# Minibinder design against Streptomyces Immunity protein 10

The target is Immunity protein 10 from Streptomyces.

Target sequence: MSNAVNRPEWLVRVVAVQENVPDSCFIVGIAEDEYGEGRYLTLQSGLEEPGEQERRLGLDSYCVVNETGGVHYGGIESVALSADQISFRFTSEAVGALSLPDQEMTLDIAPGSDVQNLRDGLRRVLTYGNPDKFPAELHI

Starting binder: MEEEEEIMEAFEEDIEEELEDFEEYAKENKGTESPFELYLGLRSLLYKLIRRHADELGPVIERFISKLRRKFRGMREYFREILRSA

Predicted complex (target, then binder):
């Protein structure tokens, strides 16, 4: 079995989209496991435009977090979403920060998942803040 | 030296207070929200804390993020065990 082959890495069994007004945070999450013990990917943003200090510090876009504990602001070049599959392409910087095996990630989505909610959430979170960090291609 | 330590100390105190409040929230909602959804609540809390202290993060941002990642991972595992035991 080769680690160099680009194929689906894990199955999305959980889709969650949350707006937390007290925390001023919007989050889209996909996970292999409902207990968060496996692999997951979360994308989070604010509810209002980034302020001057956030822009100065580079905290001015969606933020990607995964199960390795990696945190990266921006770093998604493209996303494609269908009824049963989601694909990402990450920048090389994001690959390093998130300890990813490849710049491309393709995941199958379990039947019955709330894909429409995922689609709407991704459109919102990925276009938050600094336009220089938005994916160049969104096929959602 | 005292400036950086005061910043870190204030941030850590704020984190502890917010995590205590979140623990109570999680206990009240464990039958309503999945463990992963509660984990997303922890992520939103971290986002709030970073924004609240944004001015202070500039001088210590990498050191702070490293410490947060370790503390956050520990709290996530702790909450997962509590939620699973119910």
């Amino acid at each position: 079995m080769s680690n160099a082959v680009n194929r689906p890495e894990w199955l999305v069994r959980v889709v969650a989209v949350q707006e937390n007004v007290p925390d001023s945070c919007f989050i889209v999450g996909i996970a292999e496991d409902e207990y968060g013990e496996g692999r997951y990917l979360t994308l989070q943003s604010g509810l209002e435009e980034p302020g001057e200090q956030e822009r100065r510090l580079g905290l001015d876009s969606y933020c990607v977090v995964n199960e390795t504990g990696g945190v990266h602001y921006g770093g998604i070049e493209s996303v494609a979403l269908s009824a049963d599959q989601i694909s990402f392409r990450f920048t090389s910087e994001a690959v390093g920060a998130l300890s990813l095996p490849d710049q491309e990630m393709t995941l199958d989505i379990a039947p019955g998942s709330d894909v429409q909610n995922l689609r709407d959430g991704l459109r919102r979170v990925l276009t938050y803040g600094n336009p220089d960090k938005f994916p160049a291609e969104l096929h959602i | 030296m005292e400036e950086e330590e005061e910043i870190m100390e204030a941030f850590e105190e704020d984190i502890e207070e917010e995590l205590e409040d979140f623990e109570e929230y999680a206990k009240e909602n464990k039958g309503t929200e999945s463990p992963f959804e509660l984990y997303l609540g922890l992520r939103s809390l971290l986002y709030k804390l970073i924004r609240r202290h944004a001015d202070e993060l500039g001088p210590v941002i990498e050191r702070f993020i490293s410490k947060l990642r370790r503390k956050f991972r520990g709290m996530r595992e702790y909450f997962r065990e509590i939620l699973r035991s119910a």

All structures and outcomes here are computed predictions, and none has been tested experimentally.

## Helix 2 and its neighbours on helix 3

Phe36Ser + Arg69Ala makes the modelled interaction weaker than that of the starting design, which remains the baseline. Binder Phe36, on helix 2, lies against target Val14, Ala16 and Ala31, while binder Arg69, on helix 3, meets target Val71. The variant cannot be placed reliably. Uncovering the nonpolar patch is a plausible cause, but neither mutation is tested alone.

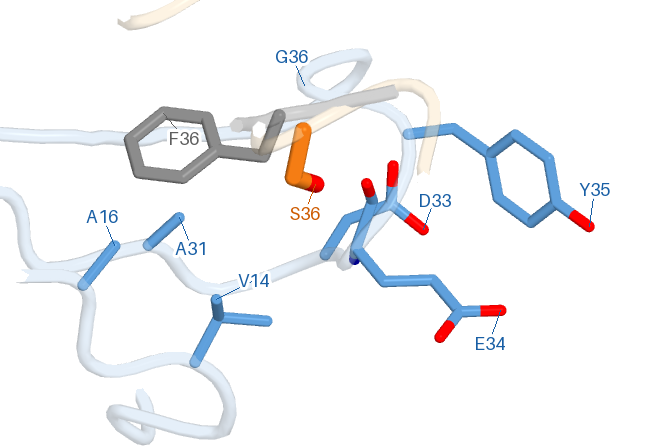
Phe36Ser laid onto the baseline pose near target Val14, Ala16 and Ala31, with the old side chain gray, the new one orange and target residues blue. These views use one predicted model apiece and draw its polar contacts as dashes; the text goes by what most predictions agree on, which may be fewer bonds.

With Arg51His, the modelled interaction gets stronger, and this variant becomes the baseline. The arginine formed a salt bridge with target Glu54. Histidine instead hydrogen-bonds to target Glu54 and Tyr73 and rests against Leu59. A compact polar ring seems to suit this mix of polar and hydrophobic neighbours.

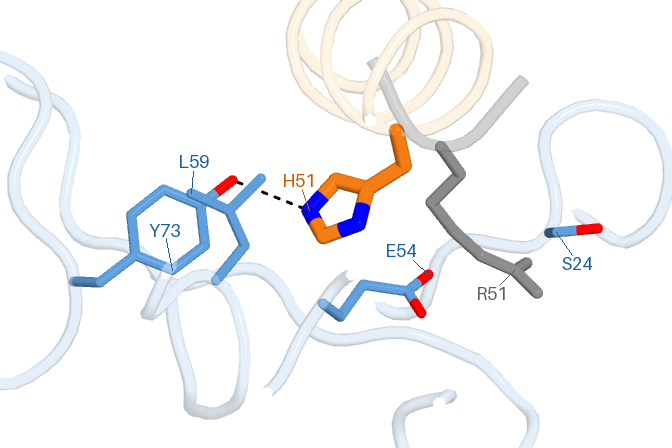
Arg51His with target Glu54, Leu59 and Tyr73.

Leu40Lys makes the modelled interaction much weaker and is dropped. Binder Leu40 sits against target Ala16, Gln18 and Ile27, whereas the lysine variant has no dependable placement. Burying a charge against these largely nonpolar strand residues is probably costly.

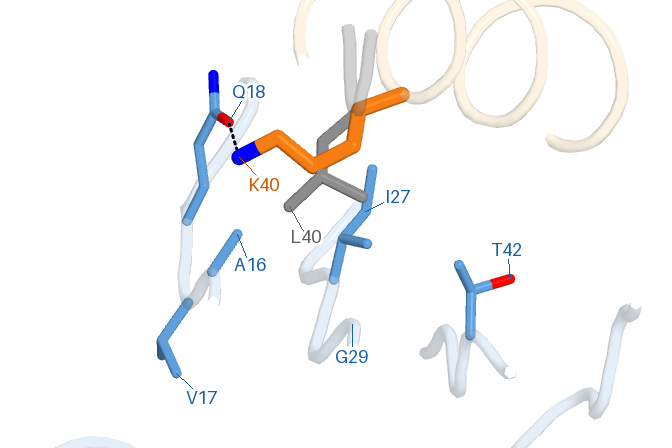
Leu40Lys with target Ala16, Gln18 and Ile27.

Tyr47Thr + Arg84Glu gives a weaker modelled interaction, so the baseline stays. Binder Tyr47 spans target Cys25, Gln44 and Ser45 and hydrogen-bonds to the Gly46 backbone; binder Arg84 pairs with target Asp33 and Glu37. The variant's pose is uncertain. Threonine may be too short, glutamate may repel the acidic loop, or both.

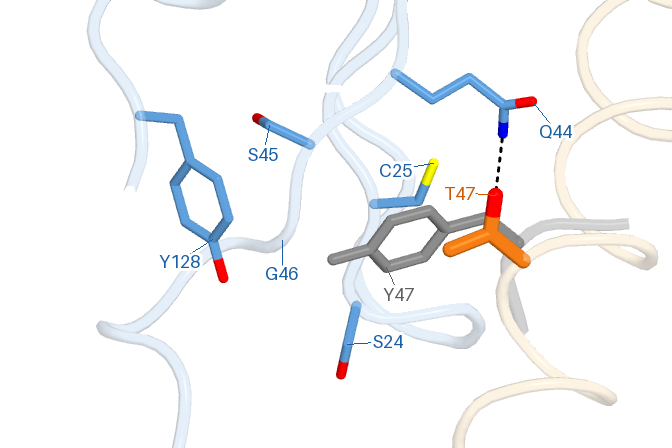
Tyr47Thr with target Cys25, Gln44, Ser45 and Gly46.

After Glu37Ser + Arg76Ser, the modelled interaction is about the same, and neither mutation is kept. Binder residue 37 only grazes target Gln18 in either form. Binder Ser76 keeps the arginine's hydrogen bond to the target Gly36 backbone but loses the one to target Glu37. Neither long side chain appears essential.

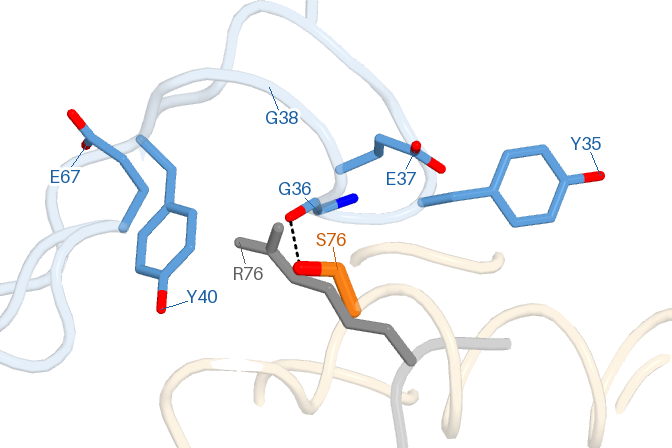
Arg76Ser with target Gly36, Glu37 and Gly38.

Tyr47Leu weakens the modelled interaction and is set aside. Leucine still meets target Gln44 and reaches Cys63, but gives up the contacts with target Cys25, Ser45 and Gly46, including the backbone hydrogen bond. Hydrophobic bulk alone seems a poor substitute for tyrosine's ring and hydroxyl.

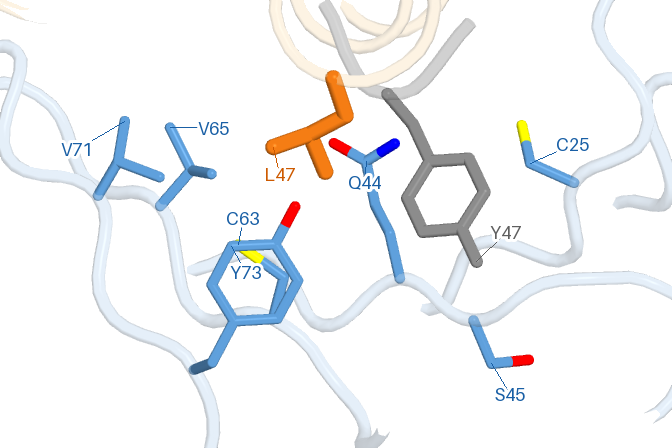
Tyr47Leu with target Cys25, Gln44 and Cys63.

With Lys48Tyr + His51Arg, the modelled interaction gets weaker, and the baseline holds. Binder Tyr48 touches target Asp23 but cannot form the lysine's salt bridge. Binder Arg51 pairs with target Glu54 and bonds to the Ser24 backbone, yet loses target Leu59 and Tyr73. The earlier advantage of histidine suggests that the reversal contributes, leaving the effect of Lys48Tyr unresolved.

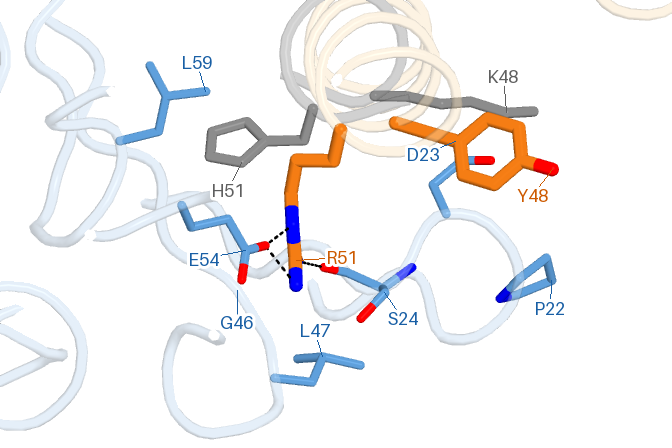
Lys48Tyr + His51Arg with target Asp23, Ser24, Glu54 and Leu59.

Phe36Asp leaves the modelled interaction far weaker and is discarded. Binder Phe36 covers target Val14, Val15, Ala16, Gly29 and Ala31, and no reliable pose emerges with aspartate. Its backbone hydrogen bond to target Glu34 needs no particular side chain in principle, so lost nonpolar packing is the likely problem, as with serine, perhaps compounded by the charge.

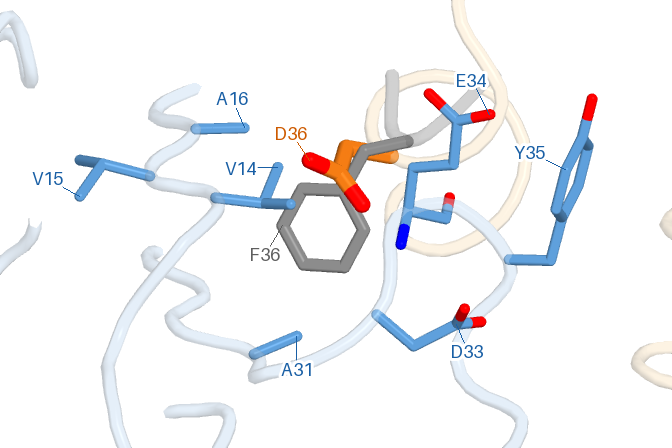
Phe36Asp laid onto the baseline pose near target Val14, Val15, Ala16 and Ala31.

Glu23Arg + Ile50Val strengthens the modelled interaction, and both mutations carry forward. Binder residue 23, on helix 1, has no lasting target contact either way. Binder Val50 skims target Leu59 and Tyr73 as isoleucine did, but no longer Val71. Elsewhere, binder Pro35 and Phe36 gain packing against target Glu34. These shifts do not clearly explain the gain or assign it to either mutation.

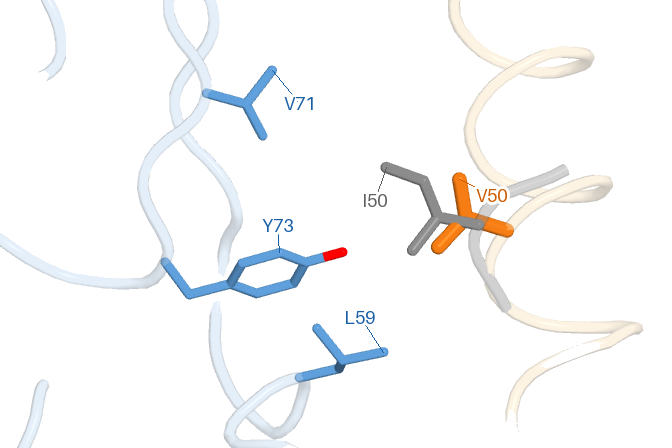
Ile50Val with target Leu59, Val71 and Tyr73.

Under His51Gln + Arg76Lys, the modelled interaction becomes much weaker, and the pair is rejected. In the baseline, binder His51 engages target Glu54, Leu59 and Tyr73, and binder Arg76 bonds to the backbone of target Gly36 and Glu37. The variant's contacts cannot be assigned with confidence. Since position 76 tolerated serine in another pair, losing the histidine ring is the likelier cause.

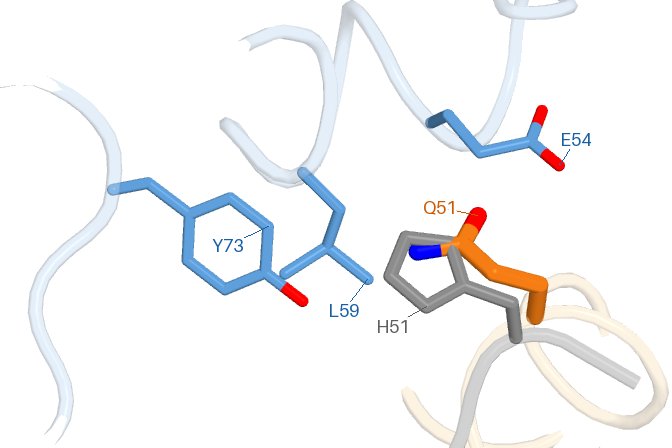
His51Gln with target Glu54, Leu59 and Tyr73.

## The end of helix 3 and the middle of helix 2

Leu83Met leaves the modelled interaction essentially unchanged and is not adopted. Binder Leu83 only brushes target Tyr35, and methionine finds no consistent partner, so little seems to rest on this contact.

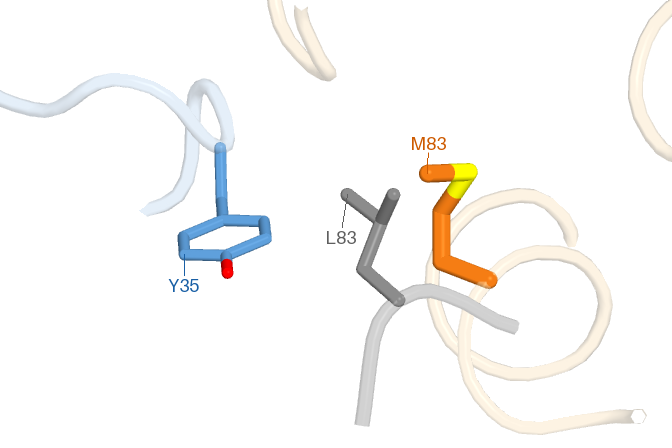
Leu83Met with target Tyr35.

Leu46His makes the modelled interaction stronger and joins the baseline. The leucine had no persistent target contact, while histidine lightly touches target Val71. Binder Arg76 also gains a hydrogen bond to the target Gly38 backbone, and binder Pro35 loses target Glu34. A polar ring may suit this peripheral site, though so faint a contact explains little.

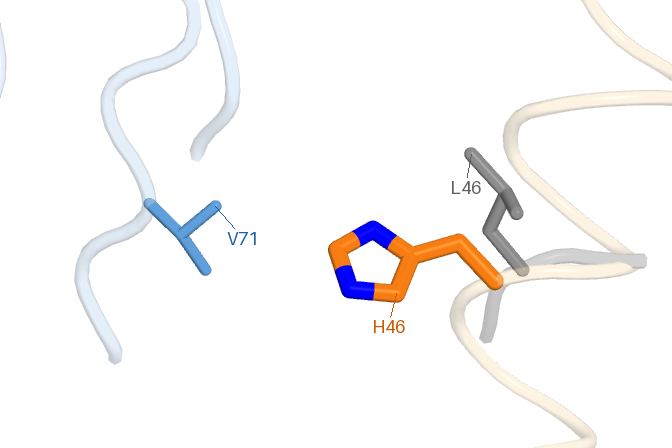
Leu46His with target Val71.

With Arg43Ala + Arg84Lys, the modelled interaction gets weaker, so neither mutation is retained. Binder Arg43 had a backbone hydrogen bond with target Gln44 and leaned on Val65; alanine only grazes target Ile27 and Gln44. Binder Lys84 gains a salt bridge to target Glu37, but binder Tyr39 loses its hydrogen bond and packing with target Tyr40. Those losses may outweigh the new charge pair.

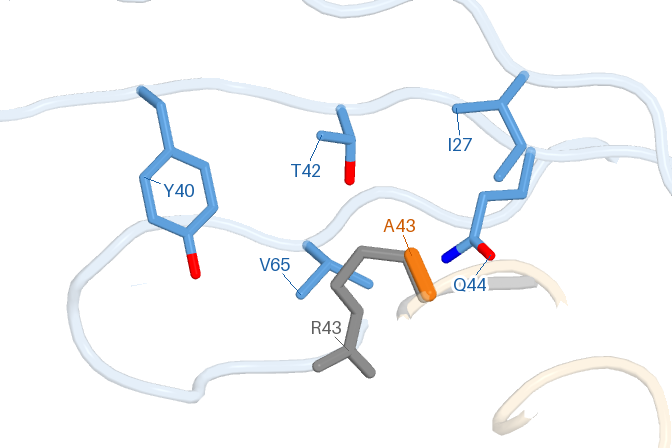
Arg43Ala with target Ile27, Tyr40, Gln44 and Val65.

With Leu38Phe + Arg43Ala, the modelled interaction gets much stronger, giving a new baseline. Binder Ala43 sits against target Gln44, while binder residue 38 makes no stable target contact before or after. Nearby, binder Pro35, Tyr39 and Leu40 gain contacts with target Glu34, Gly36 and Ala16 respectively, and binder Phe36 sheds some packing. Phenylalanine may alter how helix 2 seats itself. Because Arg43Ala also appears in the previous variant, alanine alone cannot be credited.

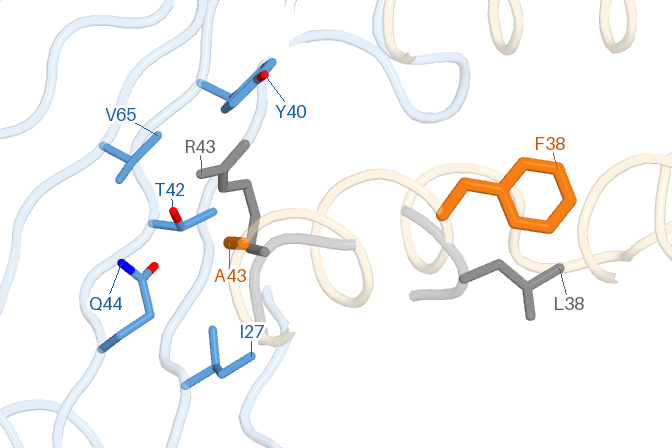
Leu38Phe + Arg43Ala with target Ile27, Tyr40, Gln44 and Val65.

## The flanks near target Leu57 and Tyr35

Ile61Arg + Arg84Lys has little effect on the modelled interaction, and the baseline stands. Binder residue 61 trades packing against target Leu57 for a hydrogen bond to its backbone. At binder position 84, the salt bridge with target Glu37 fades to a glancing contact. Both sites may be tolerant, or the effects may cancel.

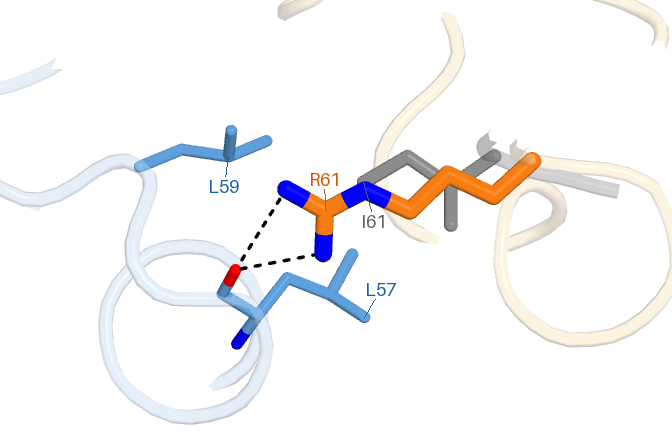
Ile61Arg with target Leu57 and Leu59.

Glu56Asp produces a weaker modelled interaction and is not kept. Neither side chain holds a target contact, although binder Phe36 loses target Val14 and binder Ser44 loses target Ile27. Aspartate favors helices less than glutamate does, so an indirect effect through helix 2 is possible.

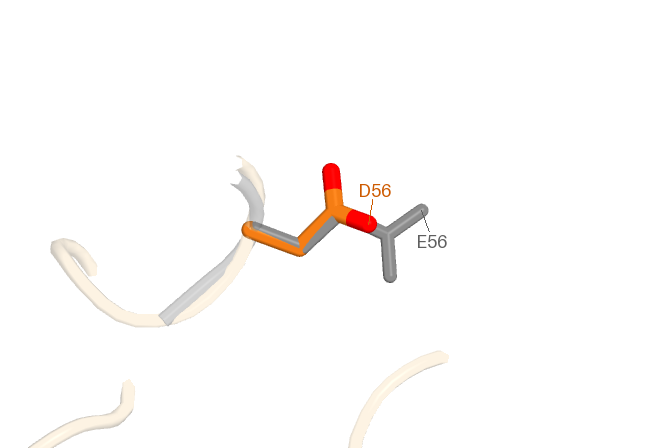
Glu56Asp, with no target residue close enough to be drawn.

Tyr39Leu + Ile61Arg makes the modelled interaction far weaker and is dropped. Binder Leu39 still meets target Gly36 and Tyr40, but loses the tyrosine's packing against target Tyr35 and the hydrogen bond to its backbone. Binder Arg61 again bonds to the target Leu57 backbone. Its earlier pairing changed little, which points to Tyr39Leu without isolating it.

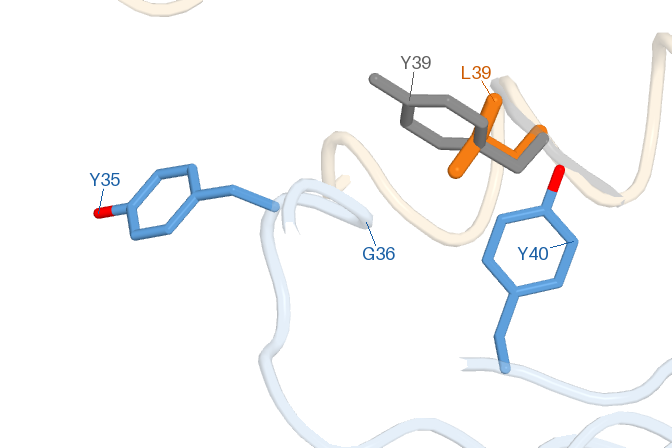
Tyr39Leu with target Tyr35, Gly36 and Tyr40.

## The whole interface

The best design carries Glu23Arg + Leu38Phe + Arg43Ala + Leu46His + Ile50Val + Arg51His. Its modelled interaction is much stronger than the starting design's, and its interface is predicted with confidence.

Final binder: MEEEEEIMEAFEEDIEEELEDFREYAKENKGTESPFEFYLGLASLHYKLVHRHADELGPVIERFISKLRRKFRGMREYFREILRSA

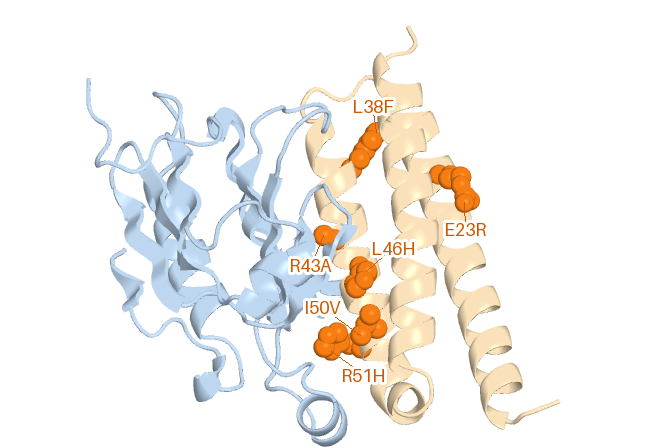
The final complex, with the target pale blue, the binder pale orange and side chains that differ from the start as orange spheres.

The predictions favor a binder whose helix 2 carries the interface. They prefer hydrophobic Phe36 and Leu40 on the binder, covering the target strands around Val14, Ala16 and Ala31. Binder positions 39 and 47 favor tyrosines, which combine packing with hydrogen bonds to the target backbone, and position 51 favors histidine against target Glu54, Leu59 and Tyr73. Binder Ser44 and Lys48 supply polar partners for target Asp23, though neither is tested alone. Binder His46 helps by itself, while Phe38 with Ala43, and Arg23 with Val50, are supported only as pairs.

The predictions argue against aspartate at binder position 36 and lysine at 40, and by inference against other charges on that nonpolar surface. They also disfavor giving up the rings at binder positions 39, 47 and 51, or shortening Glu56 to aspartate. The contacts on helix 3 appear more forgiving.